# Reshaping a Minibinder Against Heme Oxygenase

Let us begin with a histidine. It sat on a helix of our target, heme oxygenase from *Tropicimonas isoalkanivorans*, in a site it shared with arginines, glycines and hydrophobic side chains.

Here was the target: MQAVQVDDLRGRLRSDTRSSHDRLDRHVSTFDLGEPDGLRSFLAMQLMALTRLEPLAKNSICAPAIHDLRARAEFDLRGLDETTALSCPDLTFTPHPMSVDYVIAGSRVGTAILRKRWLASKNAEVRATSAYFSAPTYMDMWRAFCDRATRETSSGPQADRIVGDAIGLFDFYGHCAASACA

And here was the starting minibinder, 67 residues long: SIEEILAELLEYLKKRGDVPPERLDELEDVFEDKDDDFAKEYKDAMAEAFANGNEDDLDDFVFNLVF

Predicted starting complex, target first:
Amino acid sequence: MQAVQVDDLRGRLRSDTRSSHDRLDRHVSTFDLGEPDGLRSFLAMQLMALTRLEPLAKNSICAPAIHDLRARAEFDLRGLDETTALSCPDLTFTPHPMSVDYVIAGSRVGTAILRKRWLASKNAEVRATSAYFSAPTYMDMWRAFCDRATRETSSGPQADRIVGDAIGLFDFYGHCAASACA
Amino acid sequence: SIEEILAELLEYLKKRGDVPPERLDELEDVFEDKDDDFAKEYKDAMAEAFANGNEDDLDDFVFNLVF
């Protein structure tokens, strides 16, 4: 096991959210992005979560990315002939703006791997369903978040809230993933 | 070259031993893609992080996945 430096908020976020993130990652990895049903489940999870976050994320660096990704997920789901209202879990708290940034901009860091799974599909319907995976990397937003988080201390009520809210958002995404399968 | 840096990065991650083999395979697939501008942006960022010894960036790129 490598020791994790937790001198700043960025390091603490990585360390303290690892369990919640890994649970979500394992759930999402069961969505076969190369097949219509798996892609639909993934996009439904994204649409549920982003729809609840968008009105709460106005002060986040990622606000424009949240709007864009939600709109793209919605467009793609309509193309997969999904028009019924989804049973969306409630987001029961107002997350700190930096928690939103960590979860949303951080998820874009791994998108190259997900995009490769989608690109590998031989299913024409899947490959035509491209609005979500054609979104920008938003790497500049991740870099801006990291600059801010590196300057924040890893302790105190503010840091505790930011970390706790990030864990809560990963858990919320997990509920969305479960609902997308139902 | 970026290709040489990324090859060294993969060997470094294999030697570290804390990255699942499945994830190493996925990263290698991304690194081998020469035609996708999206992949290029991540490859450039990872190569820069490795060349600069920025372990925080590397860990985020390697472990921040996948939803």
């Amino acid at each position: 096991m490598q020791a994790v430096q937790v001198d700043d908020l960025r390091g603490r976020l990585r360390s303290d959210t690892r369990s919640s993130h890994d649970r979500l990652d394992r759930h999402v990895s069961t969505f076969d992005l190369g097949e219509p049903d798996g892609l639909r489940s993934f996009l439904a999870m994204q649409l549920m979560a982003l729809t609840r976050l968008e009105p709460l994320a106005k002060n986040s660096i990622c606000a424009p990315a949240i709007h864009d990704l939600r709109a793209r997920a919605e467009f793609d789901l309509r193309g997969l002939d999904e028009t019924t209202a989804l049973s969306c879990p409630d987001l029961t708290f107002t997350p700190h703006p930096m928690s939103v940034d960590y979860v949303i901009a951080g998820s874009r860091v791994g998108t190259a791997i997900l995009r490769k799974r989608w690109l590998a599909s031989k299913n024409a319907e899947v490959r035509a369903t491209s609005a979500y995976f054609s979104a920008p990397t938003y790497m500049d937003m991740w870099r801006a978040f990291c600059d801010r988080a590196t300057r924040e201390t890893s302790s105190g009520p503010q840091a505790d809230r930011i970390v706790g809210d990030a864990i809560g958002l990963f858990d919320f995404y997990g509920h969305c993933a479960a609902s997308a399968c139902a | 070259s970026i290709e040489e840096i990324l090859a060294e990065l993969l060997e470094y991650l294999k030697k570290r031993g804390d990255v699942p083999p499945e994830r190493l395979d996925e990263l290698e697939d991304v690194f081998e893609d020469k035609d996708d501008d999206f992949a290029k942006e991540y490859k450039d960022a990872m190569a820069e992080a490795f060349a600069n010894g920025n372990e925080d960036d590397l860990d985020d790129f390697v472990f921040n996945l996948v939803f």

Every structure and binding outcome I describe was computed, not measured. A script made substitutions in the best design so far, which I call the incumbent; substitutions always refer to the binder.

## E26W and V66Q

Binder Glu26, on helix 2, touched target Ile113 and paired with Arg117, while Val66, in the binder's tail, rested on target Leu114. The variant was predicted to bind about as strongly as the incumbent. Trp26 lost the salt bridge, but Gln66 hydrogen-bonded to target Ser29 and Arg117, perhaps compensating.

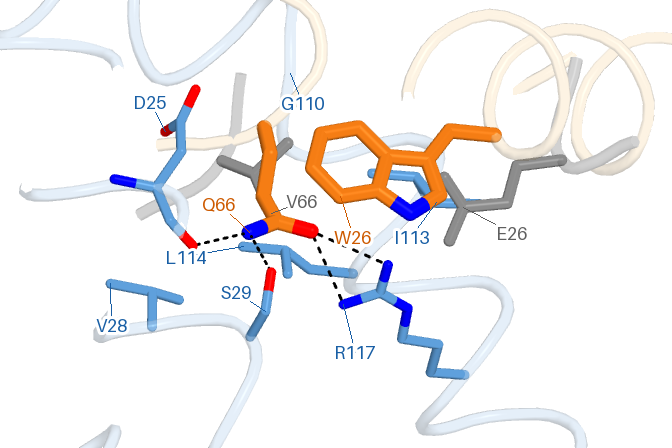
V66Q and E26W, with old side chains gray, new ones orange, and target residues including Ser29, Ile113 and Arg117 blue. In every panel, a dashed line is a polar contact in that particular model; the text goes by what most predictions agree on, which may be fewer bonds.

## R16Q and E26V

Binder Arg16, on helix 1, had no lasting target contact; Glu26 met target Ile113 and Arg117. These substitutions probably impaired binding, according to the prediction. Gln16 made no lasting contact either, and Val26 kept only Ile113. Losing that salt bridge had just been tolerated, so the contacts alone did not explain the decline.

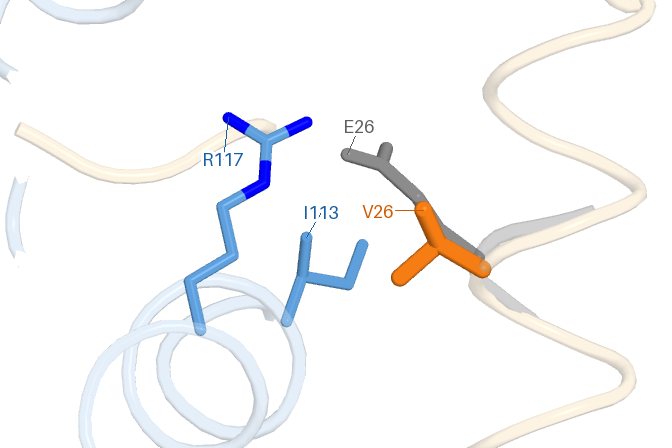
E26V beside target Ile113 and Arg117.

## D59N and L65Q

Binder Asp59, on helix 4, leaned on target Arg14, and the tail's Leu65 lay against target Gly110 and Ile113. With both substitutions installed, the design was expected to prove an equivalent binder. Asn59 kept its contact, while Gln65 traded packing for a backbone hydrogen bond to target His21, apparently an even exchange.

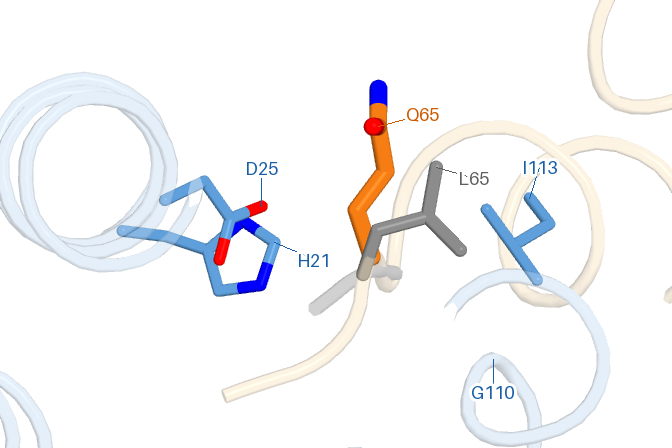
L65Q among target His21, Gly110 and Ile113.

## F38Y and Y42I

Now to helix 3. Binder Phe38 nestled among target Thr111, Ala112, Arg115 and Thr137; binder Tyr42 covered target Val109 and Ala112. With these substitutions, the modelled binder held the target more firmly, and it became the incumbent.

Tyr38 kept the old contacts, added target Arg108 and Pro136, and hydrogen-bonded to the Arg108 backbone. Ile42 touched only Val109. The new hydroxyl plausibly anchored the ring, though neither substitution was tested alone.

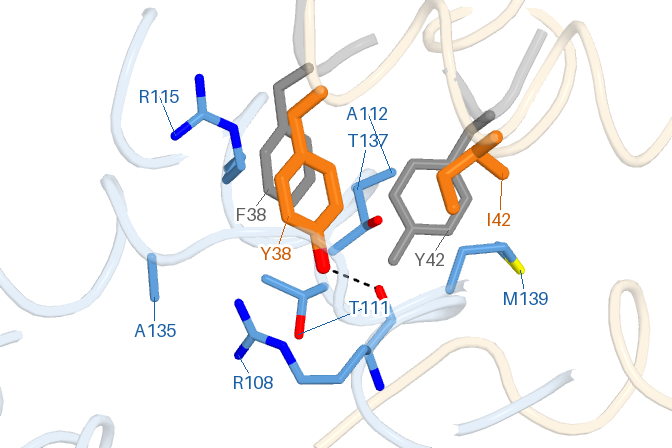
F38Y and Y42I with target Arg108, Ala112, Arg115 and Thr137.

## I42L and D56E

Binder Ile42 touched target Val109. Asp56, on binder helix 4, made backbone hydrogen bonds to target Arg10 and Arg14 and a salt bridge to the latter. In the prediction, the variant seemed to bind about as strongly as the incumbent. Leu42 kept Val109; Glu56 lost the hydrogen bonds and paired with Arg10 instead. Conserving hydrophobicity and charge may have sufficed.

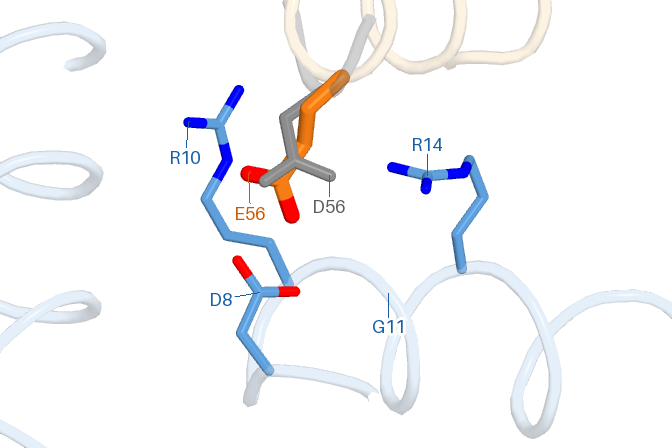
D56E near target Asp8, Arg10 and Arg14.

## Y38L and V66A

Binder Tyr38 occupied its niche by target Arg108, while Val66 contacted target His21 and Leu114. This pair was predicted to impair binding severely. Leu38 retained only target Arg115 and Thr137, and Ala66 touched target Gly110 and Leu114. I suspect the lost ring and hydroxyl, although the tail may have contributed.

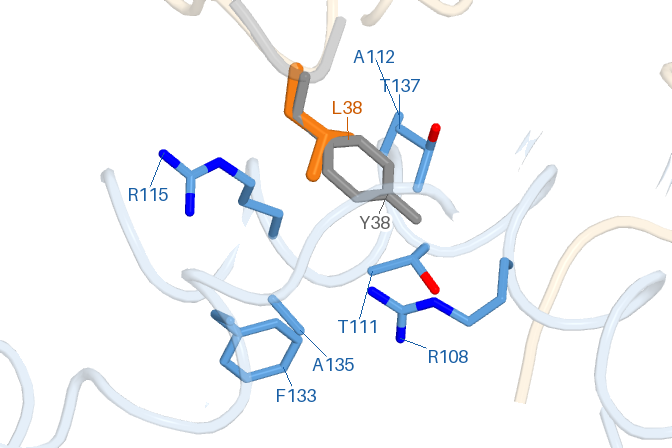
Y38L with target Arg108, Arg115 and Thr137.

## E26A and N64Q

Binder Glu26 paired with target Arg117; Asn64, on helix 4, hydrogen-bonded to target Tyr102 and Gly110. With both replaced, the computed design proved an equivalent binder. Ala26 kept target Ile113, and Gln64 bonded to the backbone of target Gly106. The salt bridge again looked dispensable, though new contacts from binder Leu65 may have helped.

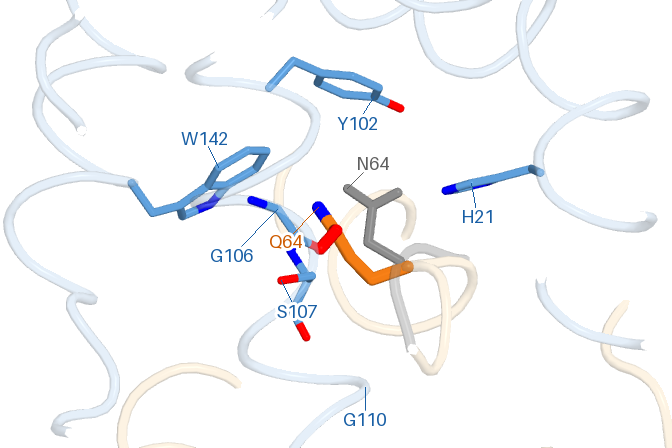
N64Q among target Tyr102, Gly106 and Gly110.

## D57Y and D60E

On binder helix 4, Asp57 paired with target Arg10, while Asp60 bridged target Arg10 and Arg14 and touched Trp142. After substitution, the modelled binder held the target far less firmly. Tyr57 reached target Arg143 and Cys146, and Glu60 still paired with Arg14, but both salt bridges to Arg10 vanished. That loss, along with binder Asp56's backbone bonds, likely outweighed the gains.

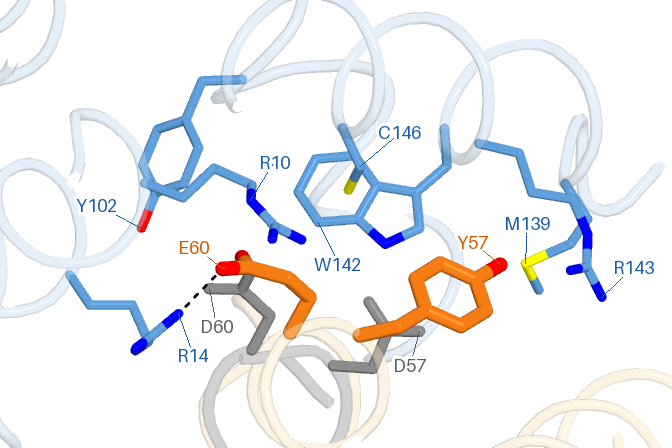
D60E and D57Y with target Arg10, Arg14, Trp142 and Arg143.

## D60F and F63W

Binder Asp60 held those two arginines, and Phe63, a turn along, lay against target Arg18. The variant was predicted to bind far less strongly than the incumbent. Trp63 kept Arg18; Phe60 met target Tyr102, Gly106, Val109 and Trp142. Extra packing apparently could not replace the charge pairing.

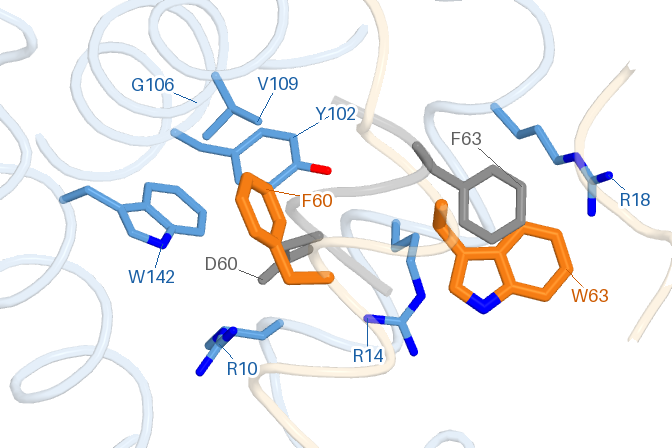
D60F and F63W with target Arg10, Arg14, Arg18 and Trp142.

## A45E and D60F

Binder Ala45, on helix 3, touched target Met139, and Asp60 bridged target Arg10 and Arg14. Replacing them probably impaired binding, the modelling suggested. Glu45 gained a salt bridge to target Arg143, while Phe60 again gave up both arginines. Notice that D60F had now fared poorly with two different partners, which pointed toward the missing aspartate.

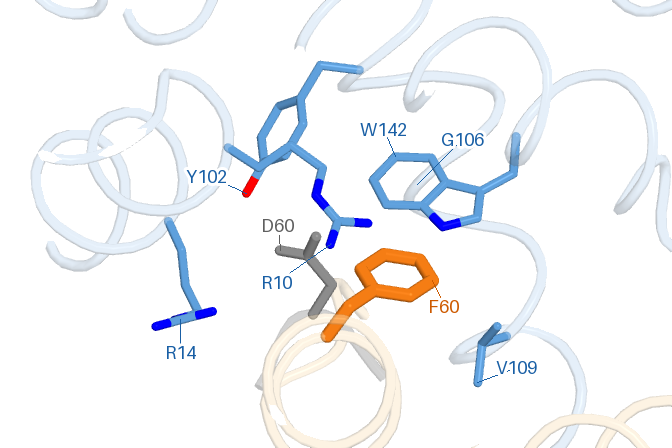
D60F among target Arg10, Arg14, Val109 and Trp142.

## I42F and D56K

Binder Ile42 rested on target Val109; Asp56 engaged target Arg10 and Arg14, close to the like-charged Asp8. With these substitutions installed, the design was expected to be an inferior binder. Lys56 paired with Asp8 but lost its bonds to the arginines. Phe42 shifted to target Ala112, and binder Tyr38 lost target Pro136. Either the reversed charge or the bulkier ring could have been responsible.

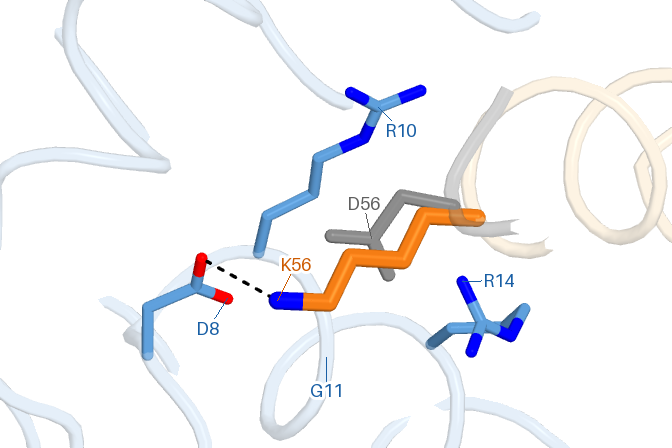
D56K near target Asp8, Arg10 and Arg14.

## D33I and A45E

Asp33, in a binder loop, paired with target Lys116, and binder Ala45 touched target Met139. With both changed, the binder was predicted to hold the target just as firmly. Ile33 kept only packing against Lys116, while Glu45 paired with target Arg143. One salt bridge may have replaced another.

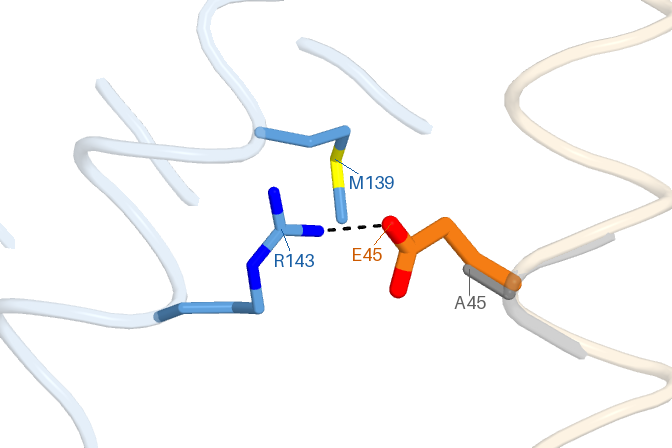
A45E beside target Met139 and Arg143.

## Y38T and D60L

Binder Tyr38 bonded to target Arg108, and Asp60 to target Arg10 and Arg14. The computed variant seemed to bind much less strongly than the incumbent. Thr38 reached only target Ala112 and Arg115; Leu60 touched target Tyr102 and Trp142, with no charge to offer. Two anchors had probably weakened together.

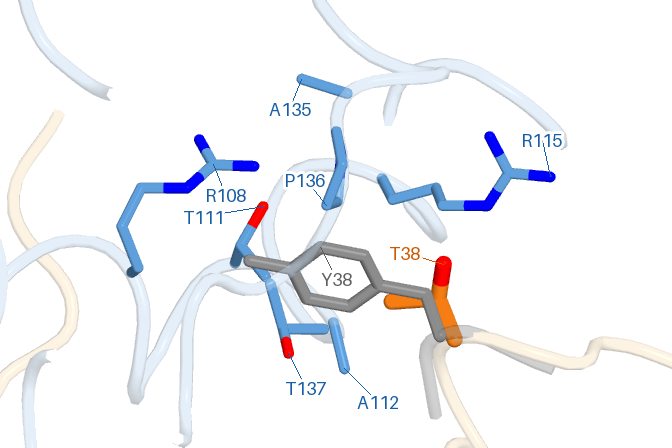
Y38T with target Arg108, Ala112 and Arg115.

## D56A and V66G

Binder Asp56 engaged target Arg10 and Arg14, and Val66 met target His21 and Leu114. Trimming both made no appreciable difference to predicted binding. Ala56 and Gly66 only grazed the target, while binder Phe63 and Asn64 gained packing. Neither original side chain seemed essential, which cast further suspicion on Y38L in the earlier pairing with V66A.

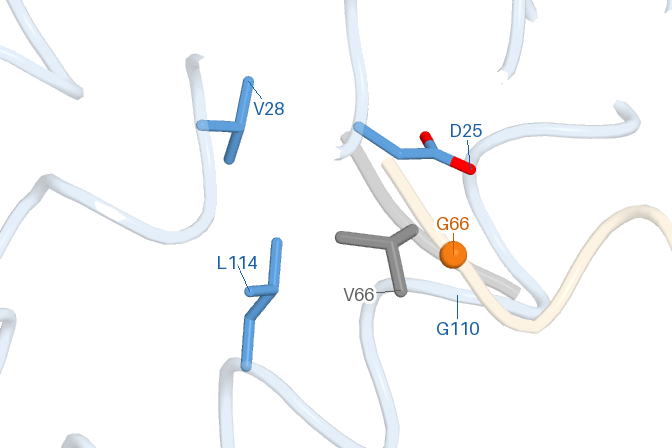
V66G near target Asp25, Gly110 and Leu114.

## F63H and V66K

Binder Phe63 lay on target Arg18, and Val66 by target His21 and Leu114. With these substitutions installed, the design was predicted to be a superior binder, and it became the incumbent.

His63 hydrogen-bonded to target Thr17, Tyr102 and His21, our opening histidine. Lys66 lay against target His21 and Asp25 and paired with Asp22. Polar side chains plausibly suited this polar patch, though I cannot divide the credit.

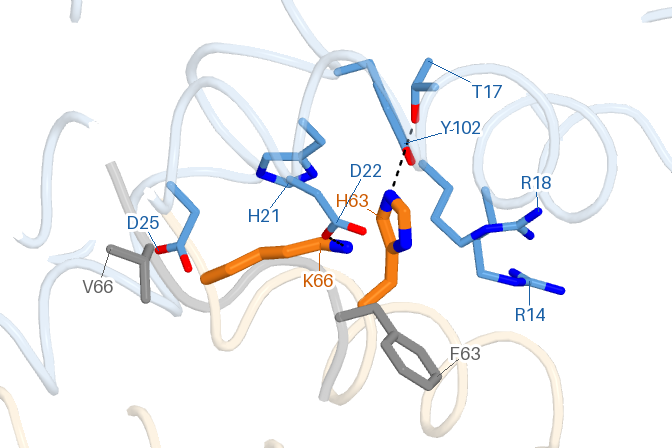
V66K and F63H with target Thr17, His21, Asp22 and Tyr102.

## D33E and D36F

The binder's loop residues Asp33 and Asp36 paired with target Lys116 and Arg115, respectively. With them replaced, the modelled binder held the target far less firmly. Glu33 scarcely reached Lys116, and Phe36 found no stable partner. Binder Asp35 took over Arg115, but the distant His63 lost its bonds to target Thr17 and Tyr102, suggesting that the disturbance had spread.

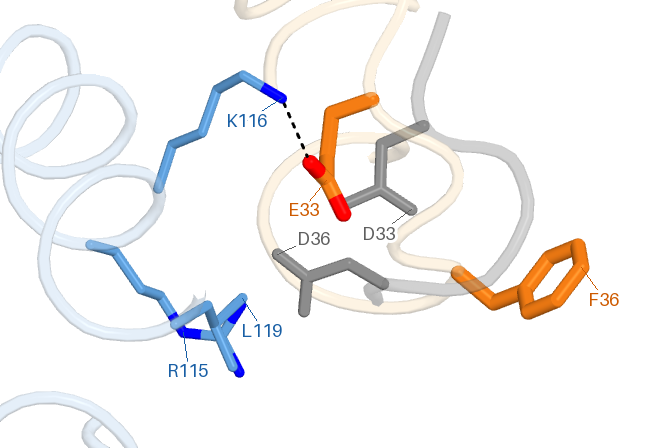
D33E and D36F near target Arg115, Lys116 and Leu119.

## F38Y, Y42I, F63H and V66K together

The best design carried these four substitutions and was predicted to bind far better than the starting one, with a confidently modelled interface.

Here was its sequence: SIEEILAELLEYLKKRGDVPPERLDELEDVFEDKDDDYAKEIKDAMAEAFANGNEDDLDDFVHNLKF

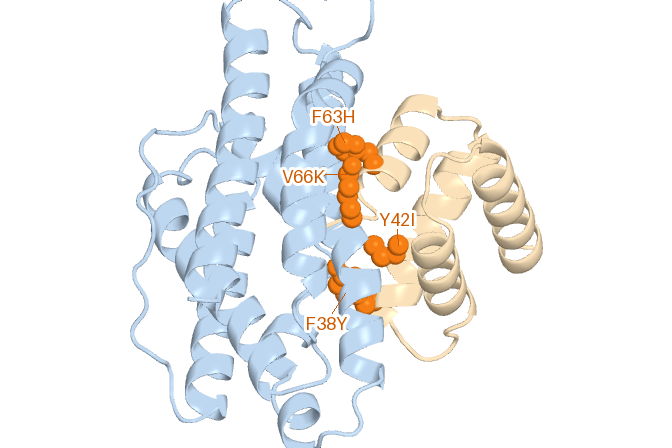
The whole final complex, with the target pale blue, the binder pale orange and the substituted side chains as orange spheres.

So what did this target want? The predictions favored acidic side chains facing its basic ones: binder Asp60 above all, with Asp57, at target Arg10 and Arg14, and probably binder Asp36 at target Arg115. They favored tyrosine at binder position 38, able to pack broadly and bond to the target backbone, alongside isoleucine or leucine at 42. Around target His21 and Asp22, they favored the binder's polar pair of His63 and Lys66. Binder Phe61 and Phe67 supplied hydrophobic packing but were never varied.

The things to avoid, judging from these paired substitutions, were smaller nonaromatic residues at binder position 38, hydrophobic residues at 60, and the loss of the salt bridges to target Arg10.